# Shaping a minibinder to HU-beta

The target is DNA-binding protein HU-beta from Bacteroidales, a member of a family of small bacterial proteins that bend and compact DNA.

Target sequence: MTITTCLVKFQIHSKMNNKELITELARSLDLPKEKISALLDATAKAMAEELSKGNSVNMQGFGVFESRRKDERVSVNPRTKIRTLIPPKQVVVFKPSNSLKDKVKQSNLHE

The site spans the target's helices and an adjoining set of strands, mixing hydrophobic side chains with polar and charged ones. The binder has 70 residues and meets it with two helices joined by a loop.

Starting binder: MKKEIKLILMIQIVTISQIIDKLEEAKKSGKSKYSKEELDNMIESLMELMMNDAEALAEIMEEEEEEENQ

All structures here come from modelling, and every effect on binding is predicted from those models rather than measured. Each mutant is compared with the incumbent, the best design up to that point. Replacements are always in the binder, and target residues are identified as such.

## 1. Met1Tyr

Met1Tyr is predicted to destabilize the complex. Met1, at the binder's N-terminus, rests against the target's His110. Tyrosine is bulkier and less flexible, but the mutant has no reliable modelled pose, so the cause is unclear. The starting design remains the incumbent.

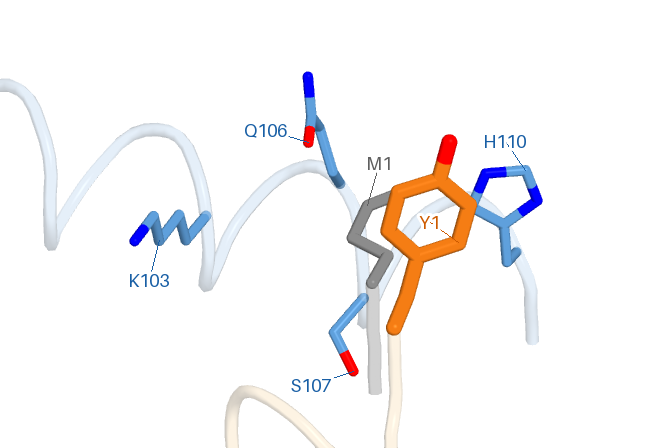
Met1Tyr near the target's Lys103, Gln106, Ser107 and His110, with the old side chain in gray, the new one in orange and target residues in blue. Only one of the repeated predictions is pictured each time, with dashes for its possible hydrogen bonds; the text counts only contacts that most of the models share.

## 2. Glu4Gln, Leu23Lys and Ala58Leu

Together, Glu4Gln, Leu23Lys and Ala58Leu are predicted to destabilize the complex severely. In the first helix, Glu4 forms a salt bridge with the target's Lys103, and Leu23 packs against its Ala48. Ala58, in the second helix, only grazes the target's His13. Removing a charge pair or putting lysine on a nonpolar contact could each be costly, but the mutant cannot be placed with confidence and the effects cannot be separated. None is kept.

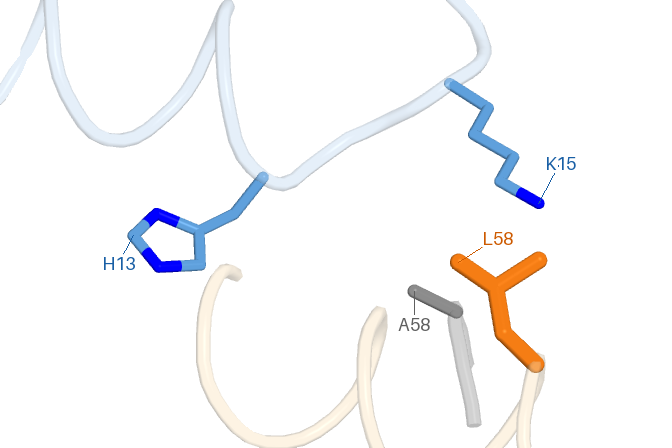
Ala58Leu near the target's His13 and Lys15, with the mutant overlaid on the earlier design's pose.

## 3. Lys33Pro

The prediction for Lys33Pro is a destabilized complex. Lys33, in the connecting loop, lies against the target's Lys53 and makes a backbone-to-backbone hydrogen bond with its Ser52. Proline restricts the backbone and lacks an amide hydrogen, which may disturb that arrangement, though there is no dependable pose to check. Lysine stays.

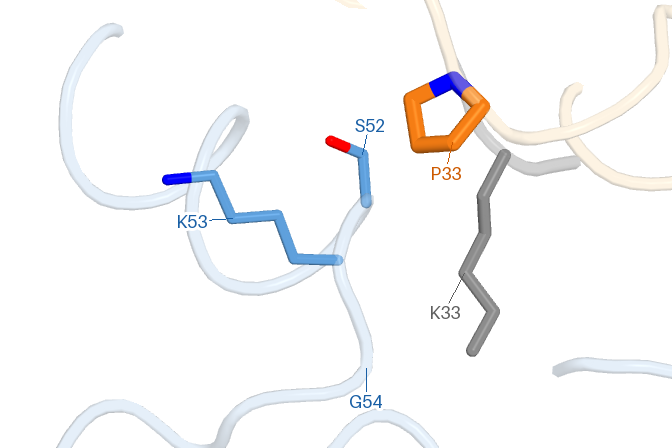
Lys33Pro beside the target's Ser52, Lys53 and Gly54.

## 4. Lys22Tyr

Lys22Tyr is predicted to stabilize the complex greatly. Lys22, in the first helix, forms a salt bridge with the target's Asp41 and lies across its Ala44, Lys45 and Ala48. Tyrosine keeps that packing, extends it to Asp41, and trades the salt bridge for a hydrogen bond.

A broad ring probably covers the small alanines better than a flexible chain does, while still offering the aspartate a polar partner. This mutant becomes the incumbent.

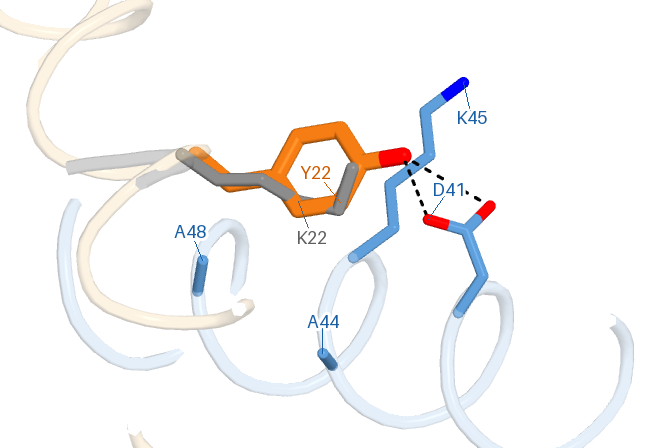
Lys22Tyr with the target's Asp41, Ala44, Lys45 and Ala48.

## 5. Glu59Gln

Glu59Gln leaves the predicted stability of the complex about the same. Neither side chain makes a lasting contact with the target from this spot in the second helix, so the charge seems to matter little here. The incumbent keeps glutamate.

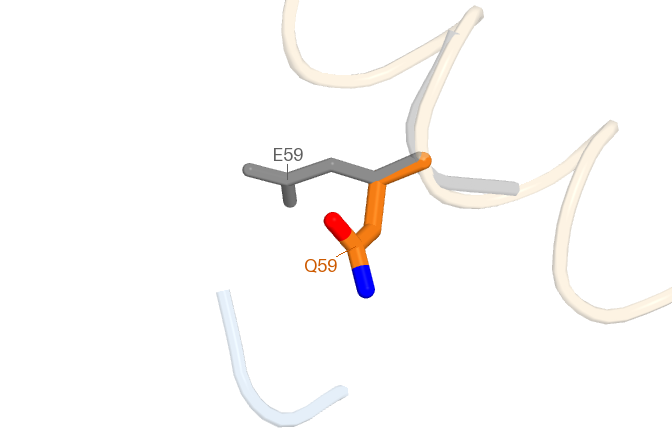
Glu59Gln, with no target residue close enough to draw.

## 6. Leu23Val

With Leu23Val, the complex is predicted to be destabilized. Both side chains touch the target's Ala48, but in the mutant the binder's Lys33 loses its backbone bond to the target's Ser52, and the binder's Tyr34 stops packing on the target's Ser67. Leucine's longer reach may help seat the neighboring loop, and it is retained.

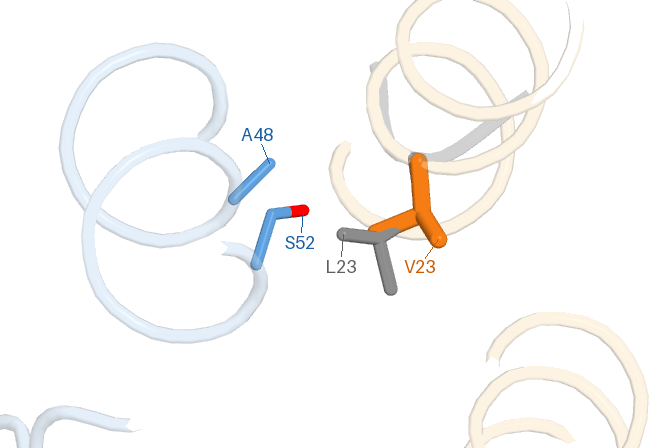
Leu23Val next to the target's Ala48 and Ser52.

## 7. Tyr22Phe

Tyr22Phe is predicted to destabilize the complex. Phenylalanine covers the same target residues, Asp41, Ala44, Lys45 and Ala48, but cannot hydrogen-bond to the aspartate. Since the two side chains differ only by a hydroxyl, that bond is probably part of tyrosine's advantage. Tyr22 stays.

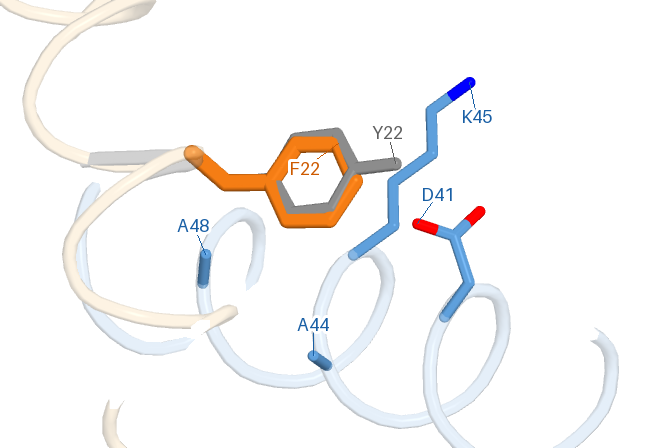
Tyr22Phe against the target's Asp41, Ala44, Lys45 and Ala48.

## 8. Ile19Leu, Leu23Glu and Ala26Pro

Combining Ile19Leu, Leu23Glu and Ala26Pro is predicted to destabilize the complex sharply. Ile19 sits against the target's Ala44, Met47 and Ala48, Leu23 shares that last alanine, and Ala26 has no persistent partner. The mutant reshapes one hydrophobic contact, charges another and puts proline into the first helix. With no trustworthy pose, any of these could be responsible, and all are dropped.

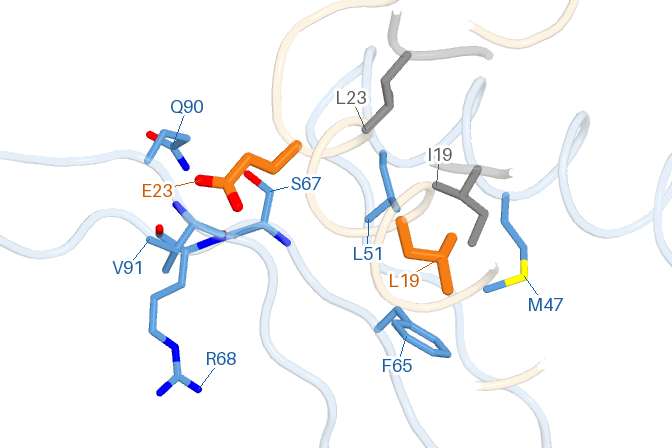
Ile19Leu and Leu23Glu overlaid on the earlier design's pose, with the target's Met47, Leu51, Phe65, Ser67, Gln90 and Val91 among the residues drawn.

## 9. Ser17Gln, Gln18Arg and Asn41Ala

A large destabilization of the complex is predicted for Ser17Gln, Gln18Arg and Asn41Ala together. In the first helix, position 17 switches its hydrogen bond from the target's Asn18 to its Ser14. Arg18 gives up glutamine's bond to the backbone of the target's Asp41, instead forming a salt bridge with that residue, bonding to its Asn18 and packing on its Leu40 and Ala44. In the second helix, Ala41 loses most of asparagine's contact with the target's Lys89.

The binder's Met10 and Ile11 also leave the target's Leu25. The first helix may have shifted at a cost the new polar contacts cannot repay. The incumbent is unchanged.

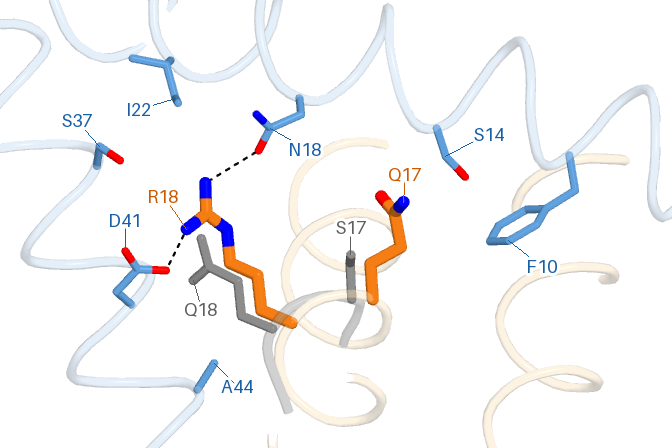
Gln18Arg and Ser17Gln among target residues including Ser14, Asn18, Asp41 and Ala44.

## 10. Leu49Tyr

Leu49Tyr is predicted to destabilize the complex. From the second helix, Leu49 only brushes the target's strand residues Val92 and Phe94. Tyrosine packs on the target's Val93 and Phe94 and hydrogen-bonds to the latter's backbone. However, the binder's Ile8 and Thr15 lose their respective contacts with the target's Phe62 and Ala44. Making room for the ring may unseat the first helix, and the replacement is not kept.

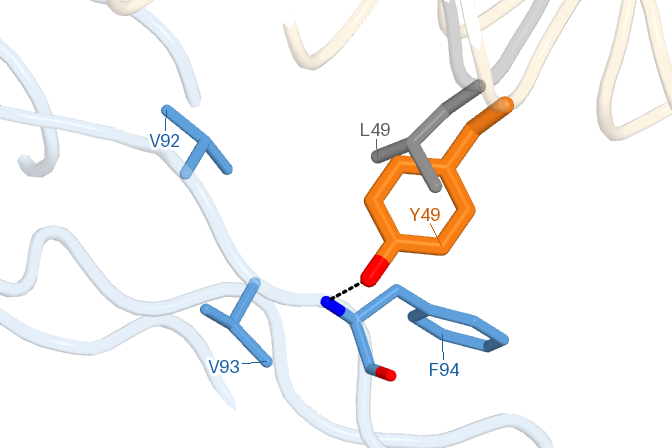
Leu49Tyr alongside the target's Val92, Val93 and Phe94.

## 11. Ile19Val

For Ile19Val, the models predict a stabilized complex. Valine is one carbon smaller yet still reaches the target's Ala44, Met47 and Ala48. The binder's Thr15 now packs on the target's Met47 too, and the binder's Ile5 regains a contact with the target's Lys103. The smaller side chain may let the first helix settle closer. The new incumbent carries Val19 and Tyr22.

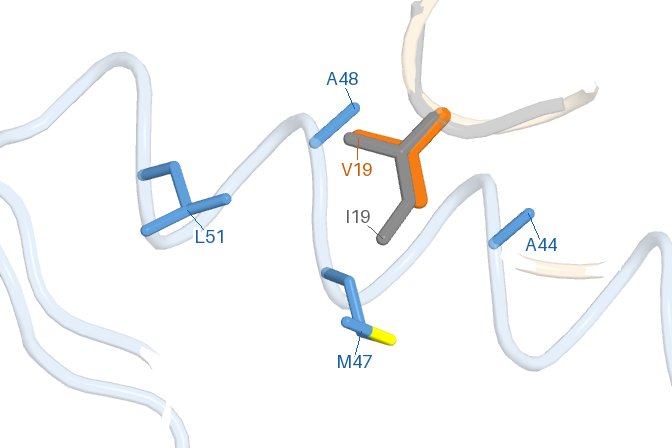
Ile19Val facing the target's Ala44, Met47, Ala48 and Leu51.

## 12. Lys33Met

Lys33Met is predicted to destabilize the complex. Methionine still lies against the target's Lys53, but the backbone bond to its Ser52 disappears. Methionine could make that bond in principle, so the side chain may influence how the loop sits. As with proline, the lysine is retained.

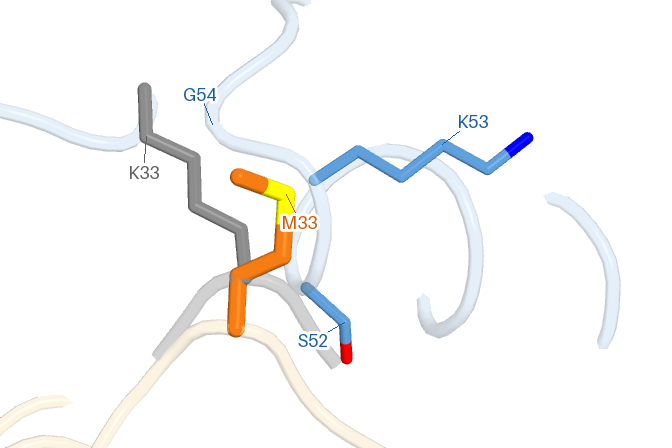
Lys33Met near the target's Ser52, Lys53 and Gly54.

## 13. Met1Tyr, Val19Glu and Ser45Gln

The combination of Met1Tyr, Val19Glu and Ser45Gln is predicted to destabilize the complex heavily. In the incumbent, Met1 grazes the target's Ser107, Val19 occupies the patch around its Met47, and Ser45 packs on its Val91 and bonds to its Val92 backbone. Burying glutamate could be expensive, glutamine may crowd the strand, and Tyr1 was already unfavorable alone. No convincing pose emerges to apportion the loss, and none is carried forward.

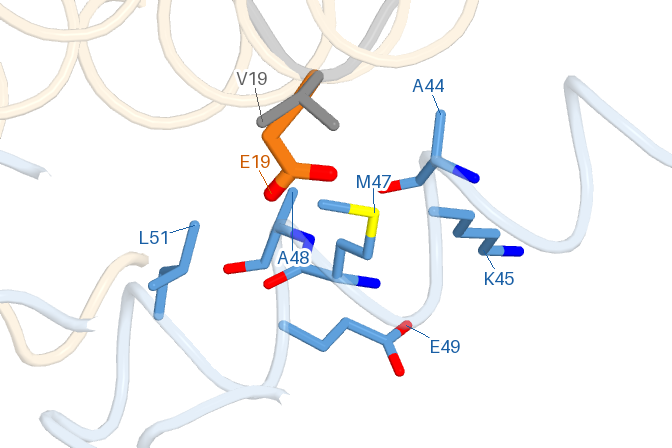
Val19Glu overlaid on the earlier design's pose, near target residues including Ala44, Met47, Ala48 and Leu51.

## 14. Met42Phe

Met42Phe brings a large predicted destabilization of the complex. Met42, in the second helix, packs on the target's Leu51, Gln90, Val91 and Val92, and its backbone bonds to that of Gln90. Phenylalanine loses both the leucine contact and the bond. Far away, the binder's Glu4 and Ile5 lose packing around the target's Lys103. A rigid ring probably cannot thread into the space that methionine fills, so Met42 stays.

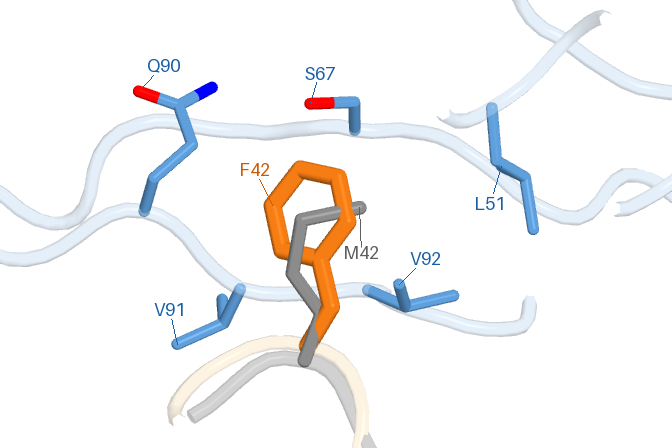
Met42Phe among the target's Leu51, Ser67, Gln90, Val91 and Val92.

## 15. Gln18Lys

Gln18Lys is predicted to neither stabilize nor destabilize the complex appreciably. Glutamine's bond to the backbone of the target's Asp41 gives way to a salt bridge with that residue and packing on it and on the target's Leu40 and Ala44. The exchange appears even, so a positive charge is tolerated here without being rewarded. The incumbent keeps Gln18.

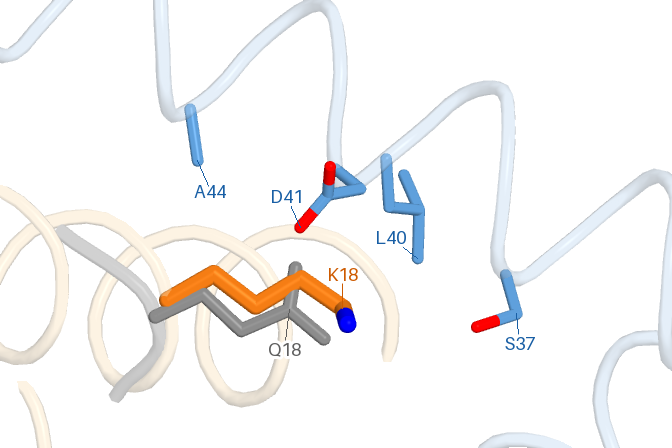
Gln18Lys with the target's Ser37, Leu40, Asp41 and Ala44.

## 16. Ile5Leu, Leu49Ile and Glu59Gln

Ile5Leu, Leu49Ile and Glu59Gln are jointly predicted to stabilize the complex. Leu5 keeps the contact with the target's Val104 but leaves its Lys103, which the binder's Ile8 now touches. Ile49 adds the target's Val92 to the existing contact with its Phe94, and Gln59 picks up its Leu109. The binder's Ile11 and Gln12 also gain packing on the target's Phe62 and Phe94, respectively.

Changing branching at constant size may improve the hydrophobic fit. Glu59Gln was neutral alone in an earlier incumbent, but no replacement can be credited individually here. All three are carried forward.

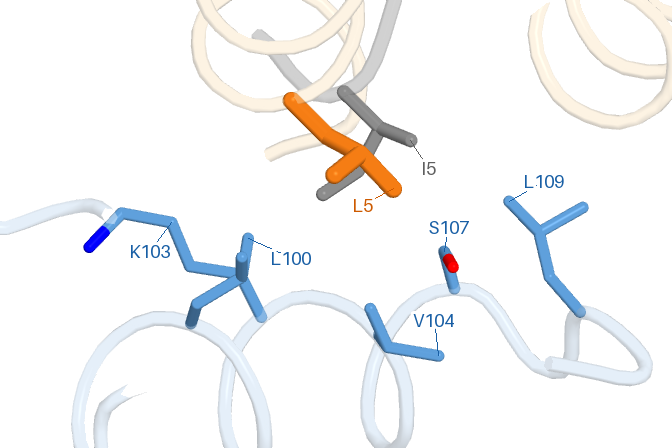
Ile5Leu near the target's Leu100, Lys103, Val104, Ser107 and Leu109.

## 17. Gln18Val, Glu24Val and Ala54Gly

Gln18Val, Glu24Val and Ala54Gly together are predicted to destabilize the complex. Val18 touches the target's Ala44 but loses the bond to its Asp41 backbone. Val24, also in the first helix, no longer reaches the target's Ile3. In the second helix, Gly54 gives up most of alanine's packing on the target's Phe10 and Ser14. Each replacement shortens a side chain and sheds a contact, so the cost may be shared. None is adopted.

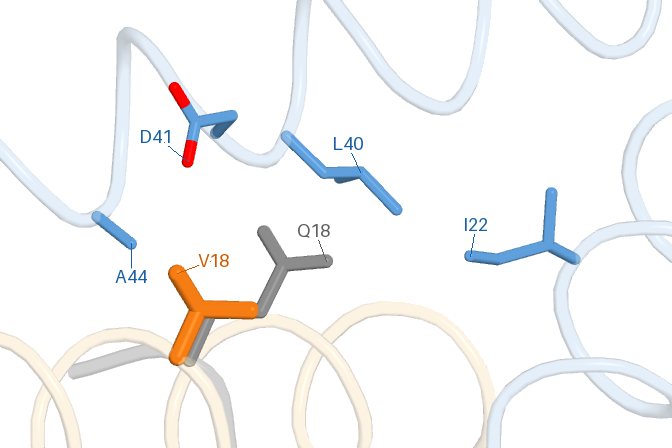
Gln18Val beside the target's Ile22, Leu40, Asp41 and Ala44.

## 18. Ser45Gly

Ser45Gly is predicted to destabilize the complex substantially. Glycine loses serine's packing on the target's Val91 and its hydrogen bond to the target's Val92 backbone. The backbone bonds from the binder's Lys33 to the target's Ser52 and from the binder's Met42 to the target's Gln90 vanish too. Serine may hold this whole stretch in register, and glycine's flexibility could loosen it further. Ser45 stays.

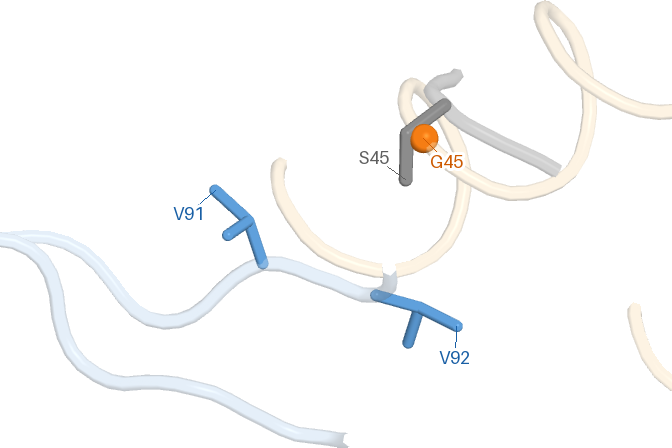
Ser45Gly next to the target's Val91 and Val92.

## What this target wants

The best design overall is mutant 16, with Ile5Leu, Ile19Val, Lys22Tyr, Leu49Ile and Glu59Gln. It has a confidently modelled interface and is predicted to form a far more stable complex than the starting design.

Final binder: MKKELKLILMIQIVTISQVIDYLEEAKKSGKSKYSKEELDNMIESLMEIMMNDAEALAQIMEEEEEEENQ

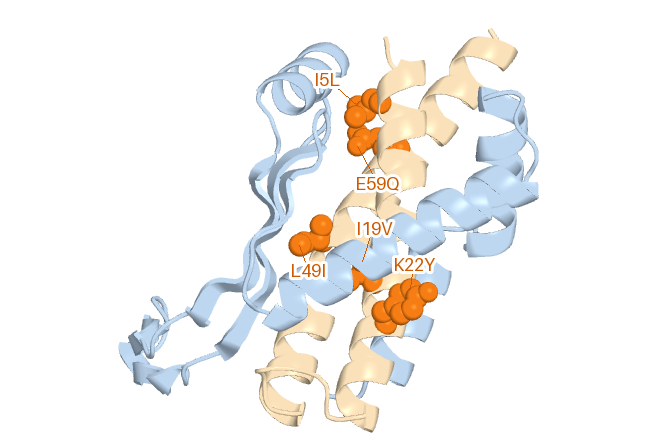
The final complex, with the target in pale blue, the binder in pale orange and side chains that differ from the start as orange spheres.

Along the target helix running from Asp41 to Ala48, the predictions favor a compact valine at binder position 19, leucine at 23, and tyrosine at 22, whose ring covers the alanines while its hydroxyl meets the aspartate. Binder position 18 accepts glutamine or lysine. The binder's Ile8, Met10, Ile11 and Val14 supply much of the remaining hydrophobic contact in the first helix, though none was varied.

Against the target's strands, the predictions favor flexible methionine at binder position 42 and small, hydrogen-bonding serine at 45. Lysine at 33 goes with an intact backbone bond to the target's Ser52. Leu5, Ile49 and Gln59 are favored as a set.

The models argue against aromatic replacements at binder positions 1, 42 and 49, glycine at 45, and proline or methionine at 33. Charges at 19 or 23 also look risky, although they were tried only in combinations. Above all, the predictions disfavor new local contacts that come at the expense of the fit elsewhere.